# Interface mutations in a nanobody designed against an N-acetyltransferase domain

The target was an N-acetyltransferase domain-containing protein from Bacillaceae.

Target sequence: MKINRTNDFELIAKLNKYVHDLHIKLYPEQFKEYNFEEMKAFFESITDIEEFVFLLLEENEQPLGYAWIELREYPDSPFKKAYKSVYVHQISISENQGKKGYGSRLMDEICNIARTNGINKIELDYWCDNEIAKRFYKKNGFVKYREFVYKDI

Starting nanobody, numbered sequentially: QVQLVESGGGVVQPGRSLRLSCAASGFKFKVSDMGWYRQAPGKQRELVASITGVGGKPNYADSVKGRFTISRDNSKNTMYLQMNSLKPEDTAVYYCAKILPHENHQKFYWGQGTQVTVSS

Modelled complex:
Amino acid sequence: MKINRTNDFELIAKLNKYVHDLHIKLYPEQFKEYNFEEMKAFFESITDIEEFVFLLLEENEQPLGYAWIELREYPDSPFKKAYKSVYVHQISISENQGKKGYGSRLMDEICNIARTNGINKIELDYWCDNEIAKRFYKKNGFVKYREFVYKDI
Amino acid sequence: QVQLVESGGGVVQPGRSLRLSCAASGFKFKVSDMGWYRQAPGKQRELVASITGVGGKPNYADSVKGRFTISRDNSKNTMYLQMNSLKPEDTAVYYCAKILPHENHQKFYWGQGTQVTVSS
Repeated sequence: MKINRTNDFELIAKLNKYVHDLHIKLYPEQFKEYNFEEMKAFFESITDIEEFVFLLLEENEQPLGYAWIELREYPDSPFKKAYKSVYVHQISISENQGKKGYGSRLMDEICNIARTNGINKIELDYWCDNEIAKRFYKKNGFVKYREFVYKDI
Repeated sequence: QVQLVESGGGVVQPGRSLRLSCAASGFKFKVSDMGWYRQAPGKQRELVASITGVGGKPNYADSVKGRFTISRDNSKNTMYLQMNSLKPEDTAVYYCAKILPHENHQKFYWGQGTQVTVSS
């Protein structure tokens, strides 16, 4: 098993389908059907952005998943102390590859990248009905400290 | 590093025209959704016009429809805003934006802005 940085936006777009399809199942009113050409163009537009890091997980030269992360610095403000974090935009593991520890291995590599950059905090958000993500992040030591809520009127 | 540099702002009389330019670097411009936003003193930043990367499809705020035209030249990595029939209410700092849609939240990369002032 290997985890490497990548700029292969076409492959990332293919692997994105796994997490995108899950979100469609959970939130069909919010998420569009997967469109490969649109997703490929989107990832092409961002894979050269300096603060973004894309990680590819492979086993036996088979692409199994990816992570999209961002190194962030937040300045001091009247409200909050300055701090740094690694923000996890997406983690996607191919269908039927769950429970093999691949997600935890990606998370270990994200932690290694954070430490190498002098960052001791990793932040993300996830869709609240995604019980797989909820259990995964809890298992990996994440603690919830904010909620994002809405109200229809 | 994403860089967006606006130019072409100035002071003009009502009814006149200006053309804004945004030179982009640090990303693949031709596939990126881009937009023009403006912020008048004491107001929130608002969308003026956007243009998709794929297909080049424009979209306009109602307040500028028929007067403003967004365009892009992918060979020059440059986005334009042609502003015709300018009104005092168009007075604002105009910002070029690269739009990053996100399944959780939308993110923007901003230029420094260029001032447009419409006054007699």

Every structure and binding effect described here was computed rather than measured.

## Step 1: Lys28 to Thr, Thr52 to Leu, Asn104 to Phe

These mutations were predicted to benefit binding, and the variant became the incumbent, the best design so far. In CDR1, Thr28 exchanged a salt bridge with target Asp48 for a hydrogen bond to the backbone of Glu44. In CDR3, Phe104 gave up hydrogen bonds to target Asp125 and Trp127 and lay against both and Tyr126. Binder position 52 made no lasting contact either way. No mutation could be credited individually.

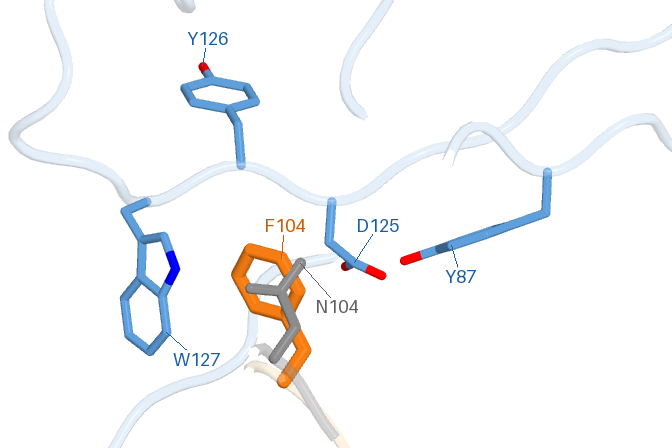
Asn104 to Phe beside target Asp125, Tyr126 and Trp127, with the old side chain gray, the new orange and the target blue. Only one of the repeated predictions is pictured each time, with dashes for its possible hydrogen bonds; the text counts only contacts that most of the models share.

## Step 2: His102 to Phe, Glu103 to Ile, Phe104 to Val

This binder underperformed the incumbent in the prediction. Phe102 touched target Phe42 and Trp68 but could not hydrogen-bond to His89. Ile103 lost the glutamate's bonds to target His23 and Trp127, and Val104 only grazed Asp125. Stripping polar groups from CDR3 probably contributed.

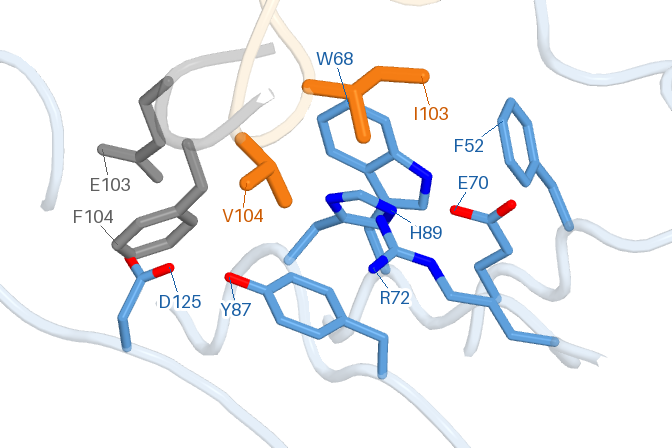
Glu103 to Ile and Phe104 to Val near target Tyr87, His89 and Asp125, with the old binder superposed on the new pose.

## Step 3: Val31 to Ile, Val54 to Ala

There was reason to expect much weaker binding from this pair. Ile31 met target Glu44 and Ser45 as valine had, while Ala54 lost a marginal contact with Ala41. Packing on target Ile49 and Phe148 diminished elsewhere, but these small changes hardly explained so large a loss.

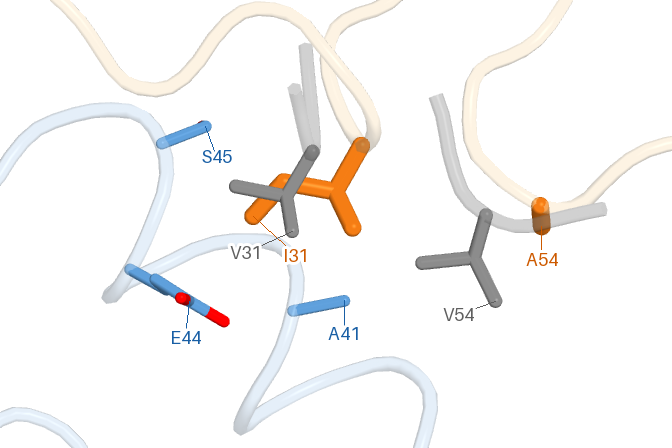
Val31 to Ile and Val54 to Ala near target Ala41, Glu44 and Ser45.

## Step 4: Thr28 to Arg, Phe104 to Met

Introduced together, these mutations severely impaired predicted binding, leaving no reliable placement for the binder. Long, flexible side chains replaced the threonine bonded to target Glu44 and the ring beside Trp127; their own contacts could not be assigned.

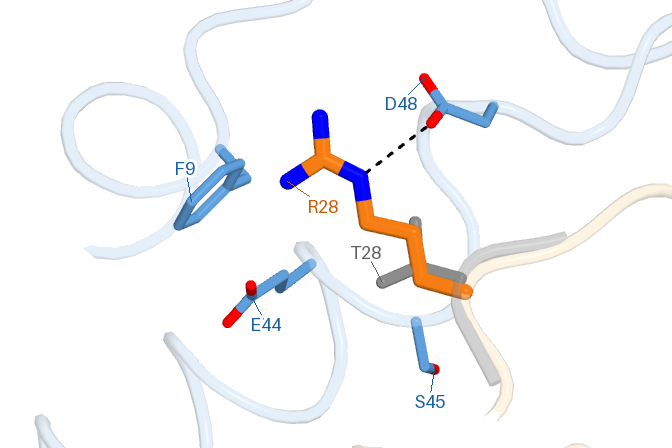
Thr28 to Arg near target Phe9, Glu44 and Asp48.

## Step 5: Gly26 to Val, Thr28 to Tyr, His102 to Thr

Essentially, this set moved predicted binding nowhere, and the incumbent stayed. Tyr28 traded the backbone hydrogen bond for packing across target Phe9, Glu44 and Thr47. Thr102 touched target His89 without bonding to it, and Val26 brushed Asp48. Elsewhere the binder gained contact with target Asp48 at the expense of Ile49 and Glu50, so gains and losses may have cancelled.

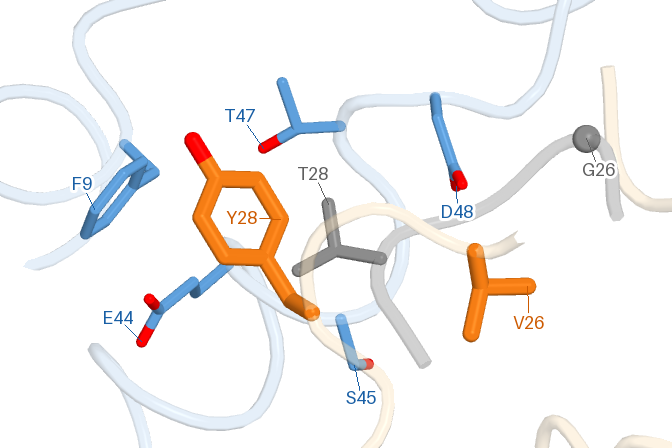
Thr28 to Tyr and Gly26 to Val near target Phe9, Glu44, Thr47 and Asp48.

## Step 6: Phe27 to Leu, Val31 to Ala, Phe104 to Val

For predicted binding, this combination was detrimental. Leu27 scarcely reached target Ile49, where phenylalanine had rested, and Val104 retained only Trp127. Ala31 kept its contacts with target Glu44 and Ser45. All three side chains shrank, plausibly loosening the fit.

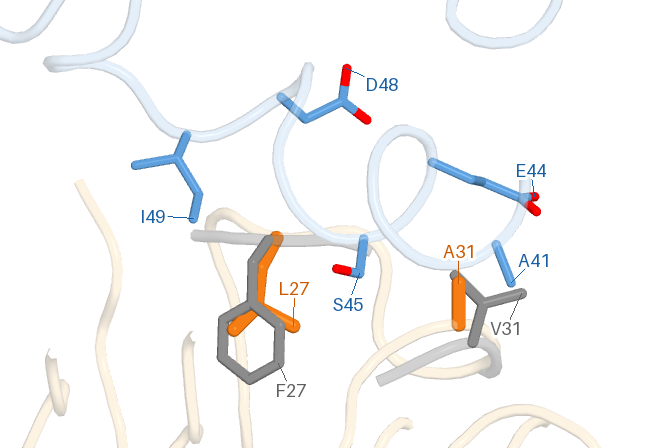
Val31 to Ala and Phe27 to Leu near target Glu44, Ser45 and Ile49.

## Step 7: Pro101 to Ile

The binder with Pro101 to Ile was predicted to outbind the incumbent, and replaced it. Ile101 actually touched target Phe42 less than proline had. Nearby, binder His105 left target Phe148 to pack against and hydrogen-bond with Tyr87, while binder His102 exchanged its bond to His89 for packing. Removing proline's backbone constraint may have let CDR3 settle differently.

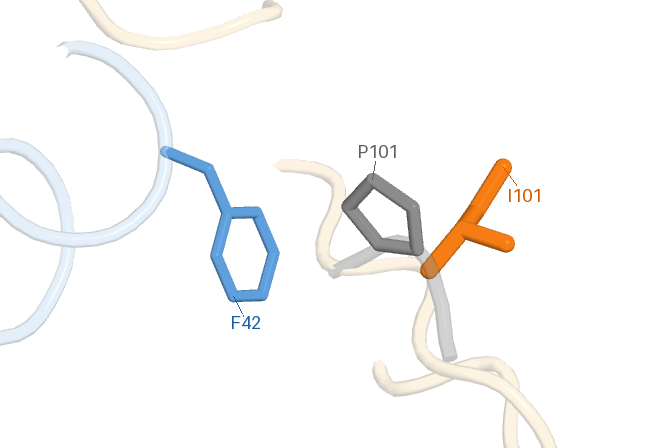
Pro101 to Ile beside target Phe42.

## Step 8: Glu103 to Phe, Phe104 to Lys

Much weaker binding was expected from this pair. Lys104 formed a salt bridge with target Asp125 and hydrogen bonds nearby, but left Tyr126 and Trp127. Phe103 lay against target Phe31 and Gln90, without the glutamate's bonds to His23 and Trp127. The new interactions apparently could not replace the old.

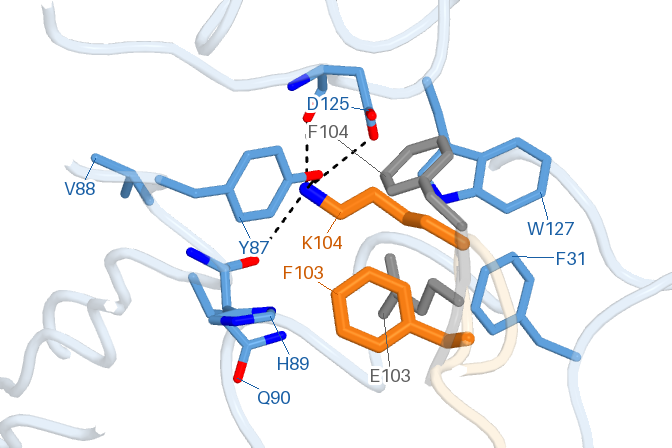
Phe104 to Lys and Glu103 to Phe near target Phe31, Tyr87, Asp125 and Trp127.

## Step 9: Lys30 to Arg, Ile101 to Phe, His105 to Val

In this binder, these mutations greatly impaired computed binding. Arg30 gained a salt bridge with target Glu44, and Phe101, despite its size, only skimmed Phe42. Val105 still touched target Tyr87 but could not hydrogen-bond to it, one possible source of the loss.

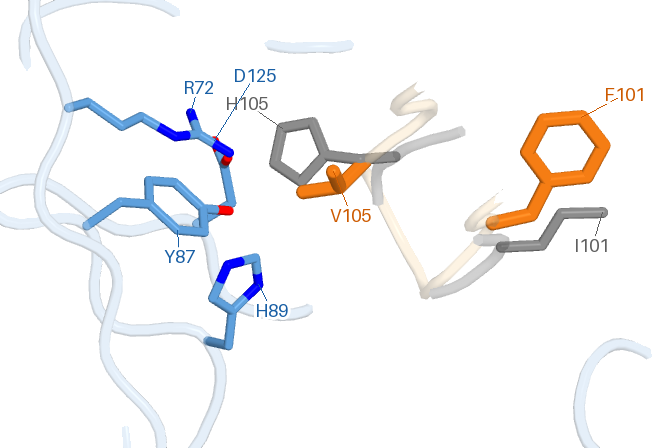
His105 to Val and Ile101 to Phe, with target Tyr87, His89 and Asp125.

## Step 10: Glu103 to Ser

Glu103 to Ser pushed predicted binding downward. Serine preserved the hydrogen bond to target Trp127 but reached neither His23 nor Phe31. Made alone, this mutation suggested that glutamate's length and carboxylate served to span those residues.

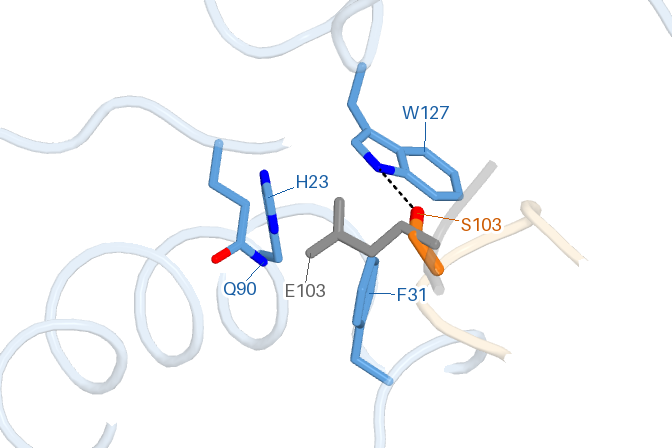
Glu103 to Ser near target His23, Phe31 and Trp127.

## Step 11: Val31 to Phe, Phe104 to Met, Tyr109 to Val

This set was highly detrimental to modelled binding and yielded no dependable complex. A ring might have crowded the target helix at Ala41, Glu44 and Ser45, where binder Val31 had sat. Val109 also lacked the hydroxyl suited to bonding with target Glu51. Neither explanation could be checked.

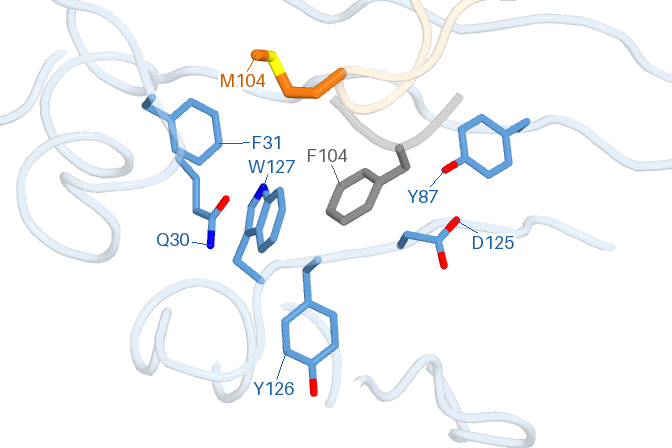
Phe104 to Met, superposed on the earlier pose, near target Asp125, Tyr126 and Trp127.

## Step 12: Ser32 to Gly, Lys98 to Gly

This binder fell far short of the incumbent in the prediction, and its position was uncertain. Lys98 had hydrogen-bonded to the backbone of target Ser45, a residue that binder Ser32 lightly touched. The glycines removed both side chains and may have made the loops too mobile.

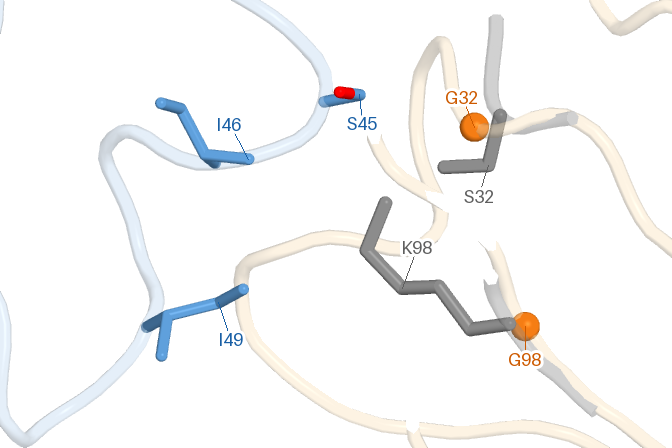
Lys98 to Gly and Ser32 to Gly, superposed on the earlier pose, near target Ser45, Ile46 and Ile49.

## Step 13: Ser32 to Pro

Ser32 to Pro was expected to weaken binding greatly, and no trustworthy arrangement emerged. Serine's faint contact with target Ser45 hardly accounted for this; the residue may instead have supported the shape of CDR1.

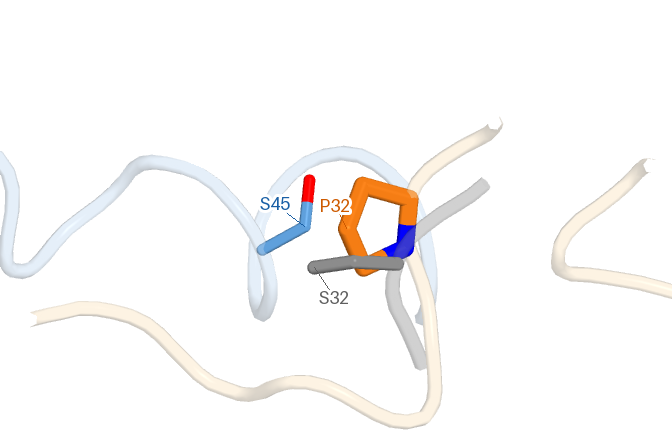
Ser32 to Pro beside target Ser45.

## Step 14: Gly26 to Tyr, Lys98 to Gln, Tyr109 to Ile

Together, these mutations sharply impaired predicted binding and left the complex unresolved. They added bulk near target Asp48, removed the charge beside the Ser45 backbone and took away Glu51's hydrogen-bond partner. Any of these could have contributed.

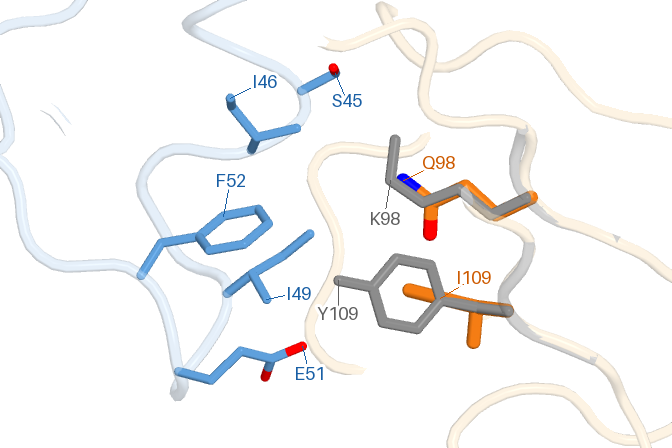
Tyr109 to Ile and Lys98 to Gln, superposed on the earlier pose, near target Ser45, Ile49 and Glu51.

## Step 15: Leu100 to Ile, Phe104 to Asn

This pair pushed predicted binding upward and became the incumbent. Ile100 occupied leucine's hydrophobic patch of target Phe42, Ile46 and Phe52, perhaps fitting it better. Asn104, the starting residue restored, kept only the packing on target Trp127. Binder His105 gained a hydrogen bond to target Asp125, while binder Lys107 and Tyr109 added packing on Glu70 and Glu51, respectively. The two mutations' contributions were not separated.

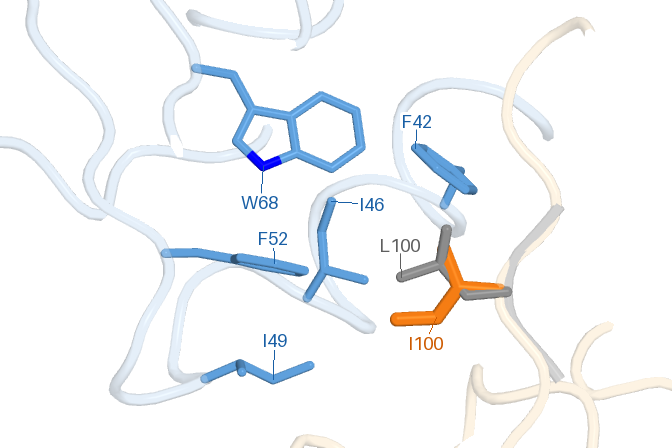
Leu100 to Ile near target Phe42, Ile46 and Phe52.

## Step 16: Ser32 to Met, Glu103 to Asp

For computed binding, these mutations were strongly detrimental. Asp103 kept the charge and the contact with target Phe31 but lost the bonds to His23 and Trp127, probably because it was shorter. Met32 added bulk yet still only grazed target Ser45, and may have shared the blame.

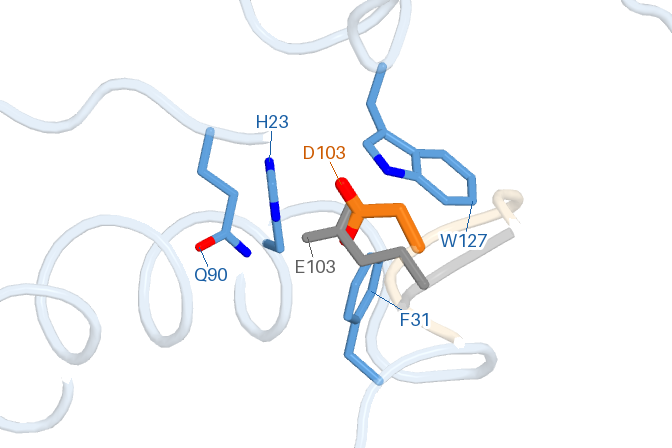
Glu103 to Asp near target His23, Phe31 and Trp127.

## Step 17: Val31 to Ile, Tyr109 to Arg

There was reason to expect far weaker binding here. Arg109 formed a salt bridge with target Glu51 but surrendered tyrosine's packing on Ile49 and Glu51. Ile31 kept valine's contacts, yet binder Thr28 lost its hold on target Glu44, hinting that CDR1 had shifted.

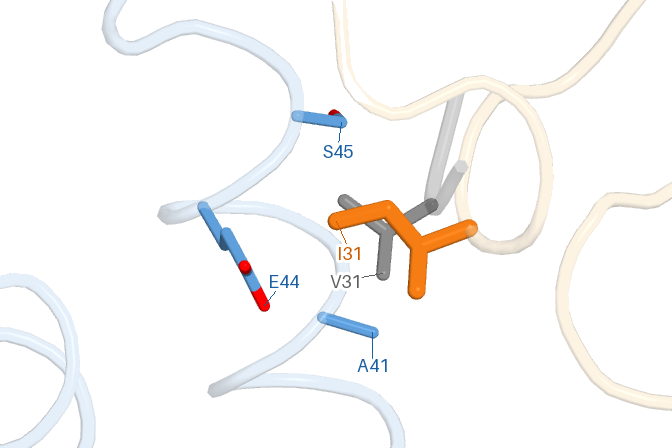
Val31 to Ile near target Ala41, Glu44 and Ser45.

## What the target wanted from a binder

The best design came from step 15 and was predicted to bind far better than the start. It carried Lys28 to Thr, Thr52 to Leu, Leu100 to Ile and Pro101 to Ile.

Final sequence: QVQLVESGGGVVQPGRSLRLSCAASGFTFKVSDMGWYRQAPGKQRELVASILGVGGKPNYADSVKGRFTISRDNSKNTMYLQMNSLKPEDTAVYYCAKIIIHENHQKFYWGQGTQVTVSS

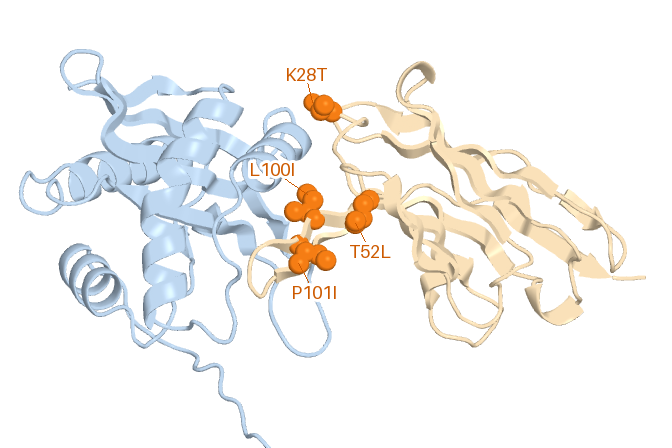
The final complex, with the target pale blue, the binder pale orange and side chains differing from the start as orange spheres.

The predictions favored a hydrophobic center surrounded by well-placed polar groups. In CDR3, aliphatic Ile100 covered target Phe42, Ile46 and Phe52, binder His102 rested on Phe42 and Trp68, and isoleucine was preferred to proline between them. Glutamate at binder position 103 had the reach to bond with target His23 and Trp127. Binder Lys98, His105, Lys107 and Tyr109 supplied polar partners for the target's Ser45 backbone, Tyr87 and Asp125, Glu70, and Glu51, respectively, with the tyrosine also covering Ile49. Both asparagine and phenylalanine at binder position 104 appeared in improved designs. In CDR1, compact Thr28, Val31 and Ser32 suited the target helix around Glu44 and Ser45.

The predictions most directly disfavored proline at binder position 32 and serine at 103. Every variant replacing binder Val31, Lys98 or Tyr109 also lost ground, though always alongside other mutations. New salt bridges did not rescue variants that gave up established packing and hydrogen bonds.